# Design review of a minibinder against an Actinomycetes Asp23 family protein

Target sequence: MIDEETRDKIVAAVGGVSGLRPATPLGAGDPAWWPWDTRRYAVDLGPTTVEVRVIAAALPLPPLLNLAAEAVRGVLHGTRWENAALRLVVTELDAAAFADDQGG

Starting binder sequence: SKEAEKEVRRIMRKLLAAFNEPPDPNVHTIINIKLKQPLKDGSELSLSAQQEFPGDPKKVEKLRKELKKKIEKKFEKILKKLKQ

Modelled complex:
């Protein structure tokens, strides 16, 4: 299905941004082996709005979100969602985002 | 404790610095700062804040500053409680 394929590509695009991952129902506590349908949870393809929900494991957020927006827009290019409003939602900050880097 | 306070202040500085730059002003972005961080003394830092950036370049700097103020106020309350 075109919608499912587009969701898969969006999930892959977000996963390609180091420090971001697609949101899952339980967030940072979700076991990696649990079979979540991340496409359905992380991506909402509406007629005028595409919403993508992410968990951040690194800071600062704005550069990561800008990379994610570019990647998602690339997936949507040439599709019926090309001109949809993009909504990026950070649902949670993983504890890894605050890992101690006091060595500097 | 002083150790917990020091750790909370480090996290506060890192989080505030994370928003020294705004998100893309043309992208509708909603940032939920949902933070649960175990501290070295066994207690837990818990904080939540939300900021919407509606994709309006004219508002992005104001909203970035508002988010930092929300974070500062939340941390001020947490630090006050640690002193009790």
């Amino acid at each position: 299905m075109i919608d499912e394929e587009t969701r898969d590509k969006i999930v892959a695009a977000v996963g390609g941004v180091s420090g971001l991952r697609p949101a899952t129902p339980l967030g940072a506590g979700d076991p990696a082996w649990w079979p979540w349908d991340t496409r359905r949870y992380a991506v909402d393809l509406g007629p005028t709005t595409v919403e993508v929900r992410v968990i951040a494991a690194a800071l600062p957020l704005p550069p990561l979100l800008n990379l994610a927006a570019e990647a998602v827009r690339g997936v949507l290019h040439g599709t019926r969602w090309e001109n949809a409003a993009l909504r990026l939602v950070v649902t949670e900050l993983d504890a890894a985002a605050f890992a101690d880097d006091q060595g500097g | 404790s002083k150790e917990a306070e020091k750790e909370v202040r480090r996290i506060m500085r890192k989080l505030l610095a994370a928003f020294n730059e705004p998100p893309d002003p043309n992208v509708h972005t909603i940032i939920n700062i949902k933070l649960k961080q175990p501290l070295k003394d066994g207690s837990e830092l818990s904080l939540s804040a939300q900021q919407e950036f509606p994709g309006d370049p004219k508002k992005v700097e104001k909203l970035r500053k508002e988010l930092k103020k929300k974070i500062e106020k939340k941390f001020e309350k947490i630090l006050k409680k640690l002193k009790q």

Every structure and binding effect described here was computed, not measured.

## Histidine 28 to aspartate, isoleucine 30 to valine, glutamine 37 to isoleucine, leucine 63 to aspartate

In predicted binding, these edits improved on the starting design and became the baseline. On the binder's first strand, Asp28 and Val30 preserved backbone pairing with target Leu86, Leu88 and Val90. Asp28 formed a salt bridge with target Arg87, as did binder Glu52, while Ile37 packed against target Ala95 and Phe98, which glutamine had only grazed. Binder Asp63 lay outside the interface. Charge pairing and nonpolar packing plausibly helped, though neither was isolated.

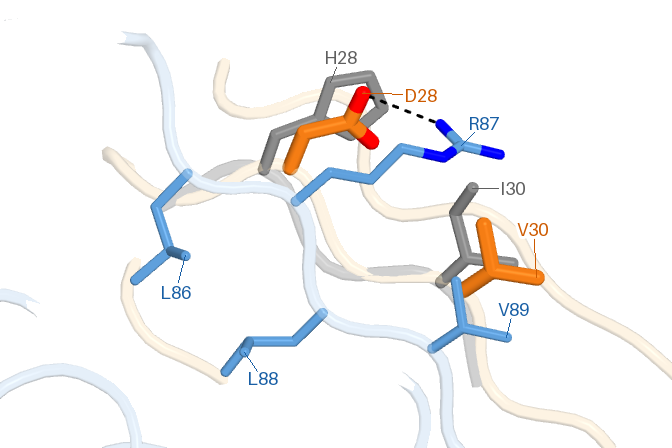
Isoleucine 30 to valine and histidine 28 to aspartate beside target Leu86 through Val89, with old side chains gray, new ones orange and target residues blue. Only one of the repeated predictions is pictured each time, with dashes for its possible hydrogen bonds; only those that persist from model to model count as bonds in the text.

## Aspartate 28 to asparagine, valine 30 to tyrosine, asparagine 32 to aspartate, proline 38 to lysine

This variant was predicted to bind less tightly than the baseline. Binder Asn28 lost the salt bridge to target Arg87 and backbone pairing with Leu86, and binder Asp32 lacked asparagine's side-chain hydrogen bond to the target's Val90 backbone. Either loss could have mattered. Tyr30 kept valine's contacts, and Lys38 stayed clear of the target.

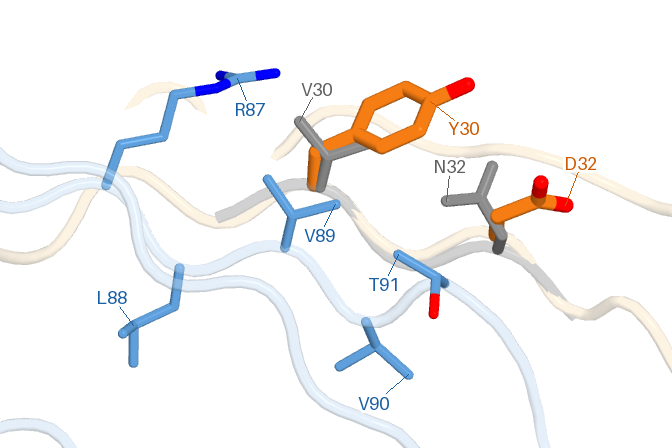
Valine 30 to tyrosine and asparagine 32 to aspartate opposite target Arg87 through Thr91.

## Aspartate 24 to asparagine

With this loop edit, computed affinity roughly matched the baseline, which was retained. Aspartate's salt bridge with target Arg73 gave way to a glancing contact with Asn66, suggesting that the bridge contributed little.

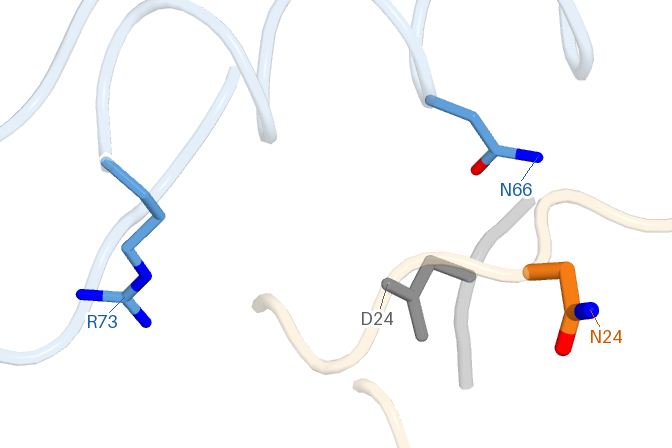
Aspartate 24 to asparagine near target Asn66 and Arg73.

## Lysine 83 to arginine

For predicted binding, this edit was neither a gain nor a loss, and it was not kept. Neither side chain engaged the target from the binder's second helix.

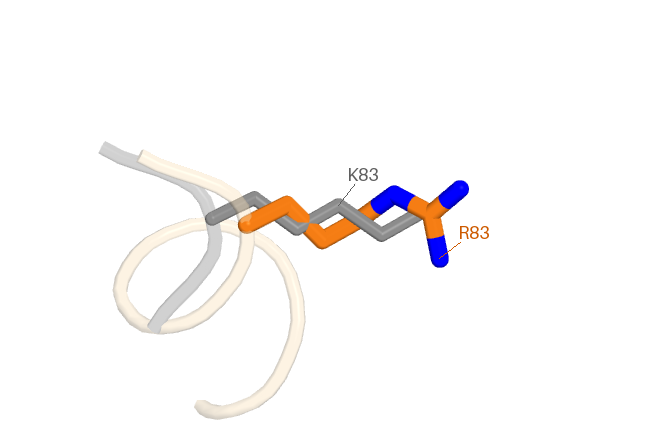
Lysine 83 to arginine, with no target residue close enough to draw.

## Isoleucine 37 to valine

The modelled variant bound about as tightly as the baseline, so isoleucine stayed. Valine still reached target Ala95 but not Phe98, and binder Lys14 lost contact with target Leu59. Neither lost contact appeared essential.

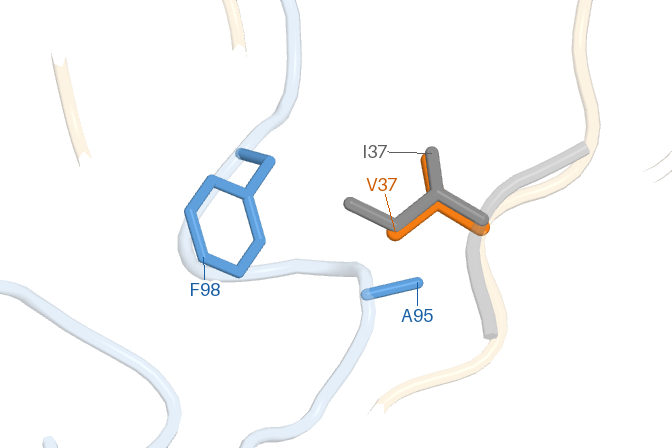
Isoleucine 37 to valine beside target Ala95 and Phe98.

## Asparagine 26 to histidine, aspartate 28 to tryptophan, valine 30 to leucine, lysine 36 to methionine

Predicted affinity remained level with the baseline, and the edits were dropped. Binder Trp28 lay against target Arg87 and Val89, perhaps offsetting the loss of the Arg87 salt bridges and Leu86 backbone pairing. Leu30 preserved valine's contacts, while binder positions 26 and 36 had little contact before or after.

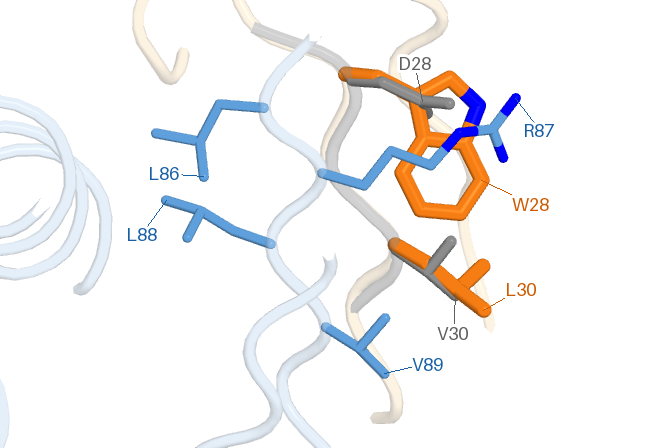
Aspartate 28 to tryptophan and valine 30 to leucine along target Leu86 through Val89.

## Leucine 15 to alanine, asparagine 20 to aspartate, glycine 55 to proline

In computed binding, this combination was an improvement and became the baseline. Ala15, in the binder's first helix, still touched target Phe98, while the loop residues Asp20 and Pro55 made no lasting target contact. Binder Ala18 and Ile31 lost packing against target Pro60 and Val90, respectively. The contacts did not explain the gain, although proline may have stiffened its loop.

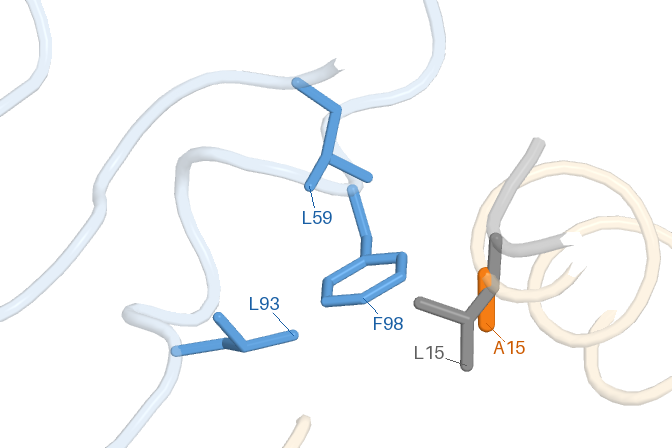
Leucine 15 to alanine with target Leu59, Leu93 and Phe98.

## Glutamate 21 to alanine

This variant was expected to bind about as tightly as the baseline and was set aside. Both loop side chains only brushed target Pro62, and a new hydrogen bond from the binder's Asn26 backbone to target Arg73 brought no evident benefit.

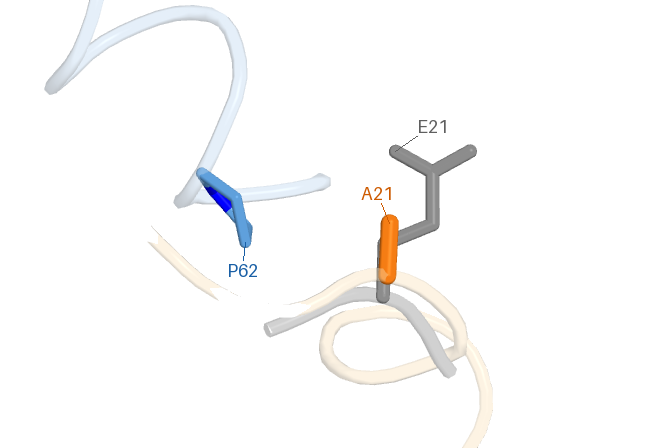
Glutamate 21 to alanine near target Pro62.

## Isoleucine 11 to glutamate, phenylalanine 19 to glutamine, aspartate 28 to leucine, valine 30 to aspartate

Predicted affinity fell far below the baseline. The variant could not be placed reliably on the target, so its contacts were unknown. Polar groups replaced side chains that had covered target Phe98, Leu61 and Val89, and leucine removed a charge partner of Arg87. Mismatched chemistry was a likely cause, but no single edit could be blamed.

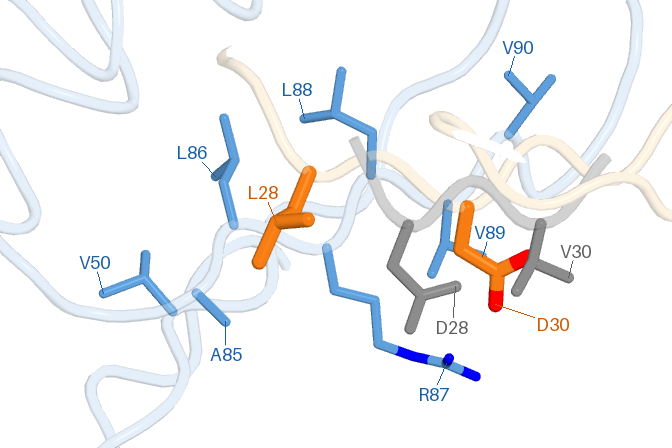
Valine 30 to aspartate and aspartate 28 to leucine, overlaid on the baseline's pose near target Ala85 through Val90.

## Methionine 12 to lysine, lysine 14 to alanine, valine 27 to isoleucine

These edits neither helped nor hurt predicted binding, leaving the baseline unchanged. Binder Ala14 still met target Phe98 but lost lysine's hydrogen bonds to the Ala97 and Ala99 backbones, which therefore seemed dispensable. Binder Ile27 retained contact with target Leu88 but not Leu86, and position 12 remained outside the interface.

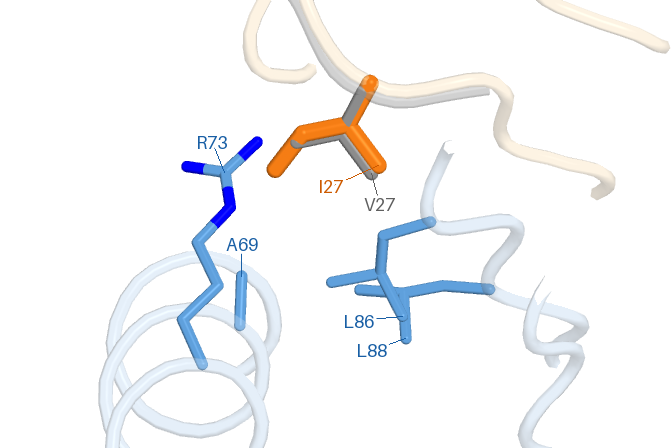
Valine 27 to isoleucine among target Ala69, Arg73, Leu86 and Leu88.

## Alanine 15 to methionine

The modelled complex was about as tight as the baseline's, and alanine stayed. Methionine also rested on target Phe98, and binder Ala18 regained contact with target Pro60. A small side chain at position 15 was apparently not required.

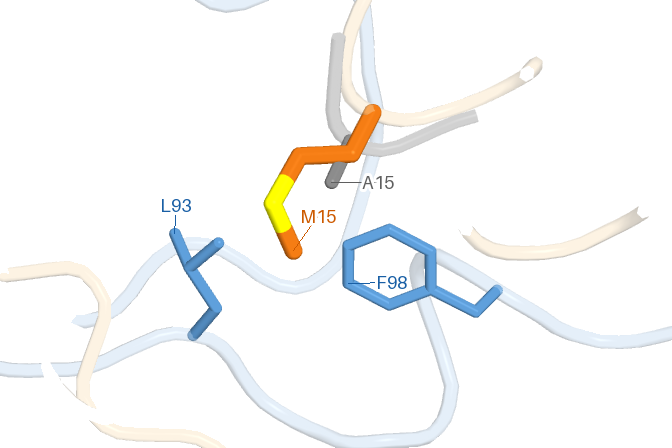
Alanine 15 to methionine beside target Leu93 and Phe98.

## Isoleucine 11 to methionine, threonine 29 to tyrosine, isoleucine 31 to leucine, glutamate 52 to aspartate

In predicted binding, this set was a large step backward from the baseline. Binder Leu31 contacted target Val90 instead of Leu61, and the shorter Asp52, on the second strand, no longer reached target Arg87. Met11 stayed on target Phe98, while Tyr29 added packing against target Leu65 and Leu88 and a hydrogen bond to Asn66. Altered packing or the missing salt bridge may have outweighed the new contacts.

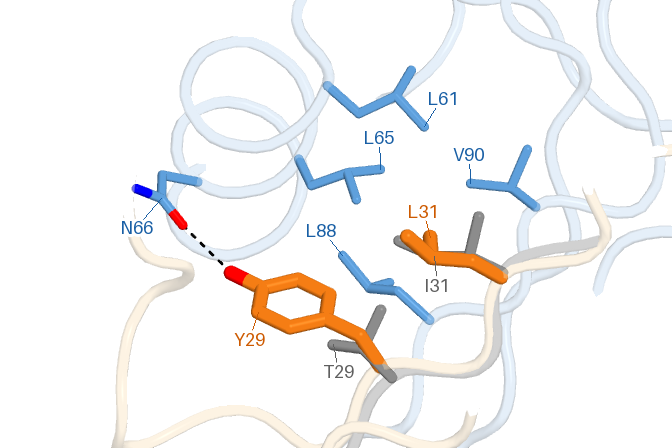
Threonine 29 to tyrosine and isoleucine 31 to leucine with target Leu61, Leu65, Asn66, Leu88 and Val90.

## Isoleucine 31 to leucine, asparagine 32 to leucine, isoleucine 33 to glutamine

This variant was predicted to bind far less tightly than the baseline. The original residues had packed against target Leu61, Thr91 and Leu93 and hydrogen-bonded to Val90, whereas their replacements merely skimmed Val90. The loss of backbone pairing suggested that the middle of the binder's strand had pulled away.

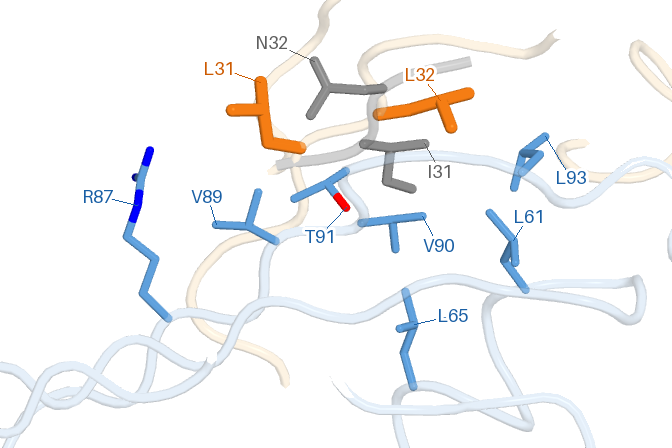
Asparagine 32 to leucine and isoleucine 31 to leucine near target Leu61, Val90, Thr91 and Leu93.

## Asparagine 32 to glutamine, leucine 35 to threonine, isoleucine 37 to phenylalanine

Computed affinity decreased relative to the baseline. Binder Gln32 lost the side-chain hydrogen bond to target Val90, and binder Lys34 lost its contacts with target Glu92 and Leu93. Thr35 hydrogen-bonded to the target's Leu93 backbone, and both it and Phe37 touched target Ala95 and Phe98, but this apparently did not compensate for the poorer strand pairing.

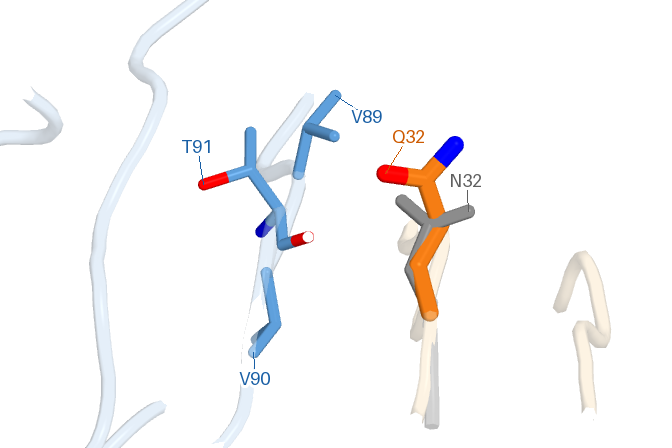
Asparagine 32 to glutamine opposite target Val89, Val90 and Thr91.

## Phenylalanine 19 to leucine

For predicted binding, this edit was an improvement and became the baseline. Phenylalanine had leaned on target Leu61 from the first helix, whereas leucine made no persistent target contact. However, binder Ala18 gained a backbone hydrogen bond with target Leu61, and binder Ile31 reached target Leu65. The smaller side chain probably let its neighbors settle closer.

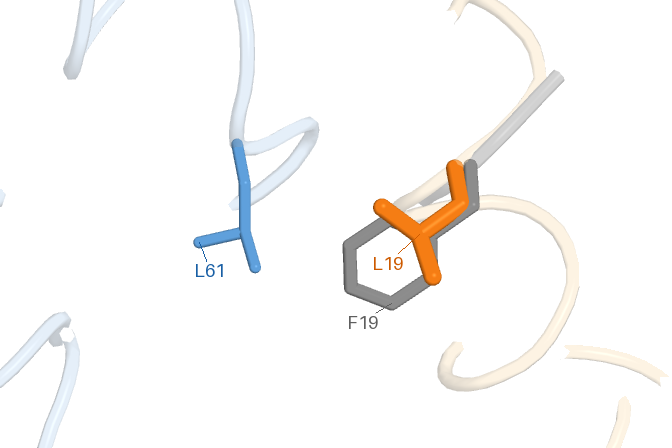
Phenylalanine 19 to leucine beside target Leu61.

## Arginine 10 to valine, isoleucine 11 to tryptophan, alanine 18 to aspartate, proline 23 to methionine

The modelled variant bound far less tightly than the baseline. Binder Val10 lacked arginine's salt bridge to target Asp100 and hydrogen bond to the Phe98 backbone. Trp11, Asp18 and Met23 added contacts with target Ala95 and Pro60 through Pro62, but binder Lys34 separated from target Glu92 and Leu93, and Ile37 from target Ala95. The added bulk may have displaced the strand's end.

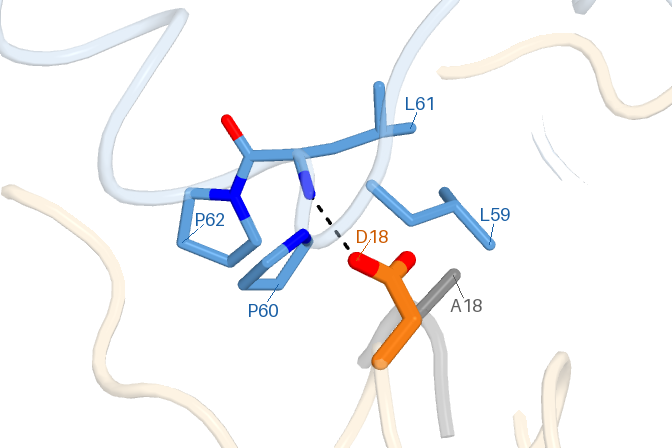
Alanine 18 to aspartate against target Leu59 through Pro62.

## Leucine 47 to isoleucine

Expected affinity was comparable to the baseline, which stood. This position on the binder's second strand did not engage the target with either side chain.

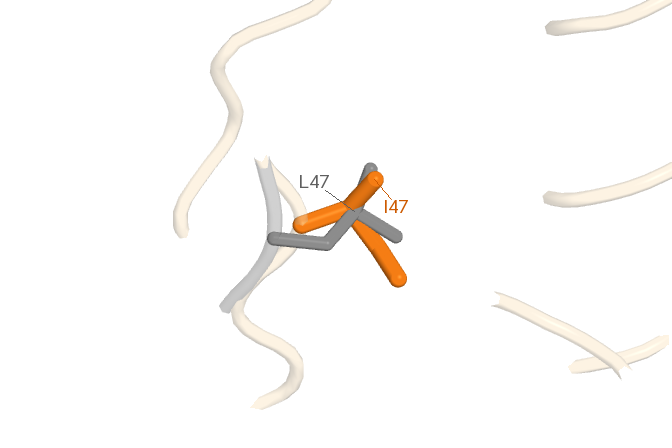
Leucine 47 to isoleucine, with no target residue near enough to show.

## Asparagine 26 to leucine

This edit made little difference to predicted binding and was not adopted. Both loop residues only grazed target Arg73, and binder Ile31 lost contact with target Leu65 at no apparent cost.

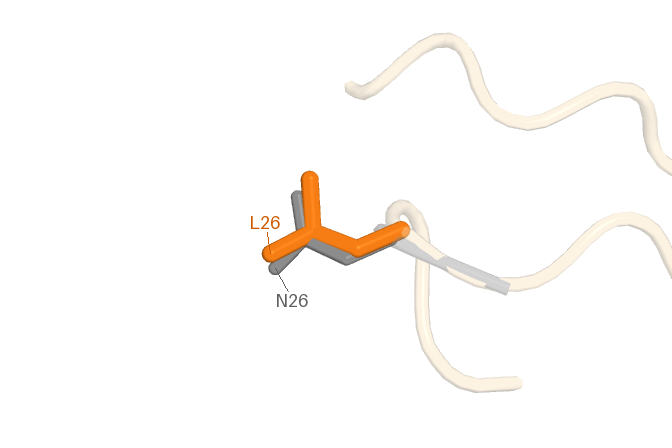
Asparagine 26 to leucine, with no target residue within drawing range.

## Aspartate 24 to asparagine, lysine 34 to arginine, lysine 69 to arginine

This variant was computed to bind about as tightly as the baseline and did not replace it. Binder Arg34 reproduced lysine's packing against target Glu92 and backbone pairing with Leu93, while positions 24 and 69 had little or no target contact. Binder Val27 and Ile31 lost packing against target Leu86 and Leu65, respectively.

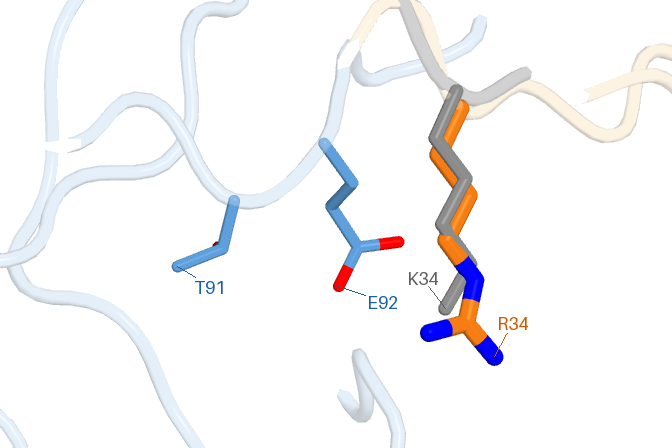
Lysine 34 to arginine beside target Thr91 and Glu92.

## The final design and what the predictions favored

The best design carried leucine 15 to alanine, phenylalanine 19 to leucine, asparagine 20 to aspartate, histidine 28 to aspartate, isoleucine 30 to valine, glutamine 37 to isoleucine, glycine 55 to proline and leucine 63 to aspartate. It was predicted to bind far better than the start, with a confidently modelled interface.

Final binder sequence: SKEAEKEVRRIMRKALAALDEPPDPNVDTVINIKLKIPLKDGSELSLSAQQEFPPDPKKVEKDRKELKKKIEKKFEKILKKLKQ

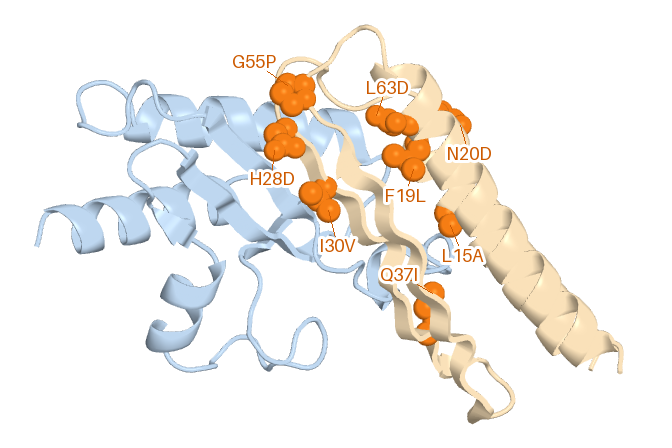
The final complex, with the target pale blue, the binder pale orange and side chains that differ from the start as orange spheres.

The predictions favored a binder strand pairing with the target's backbone from Leu86 to Leu93. At its center, binder Ile31 and Ile33 covered target Leu61, Leu65 and Leu93, while Asn32 added a side-chain hydrogen bond to target Val90. Every variant replacing these binder residues fared worse, although each carried several edits. Valine or leucine at binder position 30 suited target Val89. Acidic Asp28 and Glu52 complemented target Arg87, though a variant with tryptophan at 28 did about as well.

They also favored a nonpolar surround for target Phe98, supplied by binder Ile11, Ala15, Leu35 and Ile37, with Arg10 pairing with target Asp100 nearby. Positions 15 and 37 tolerated changes in size. Near target Leu61, leucine at binder position 19 was preferred to phenylalanine, the only gain traced to a single edit.

Isolated edits to peripheral loops or positions outside the interface offered little. The combinations to avoid were those that put polar groups opposite nonpolar target patches or weakened the middle and end of the paired strand, even when they added contacts elsewhere.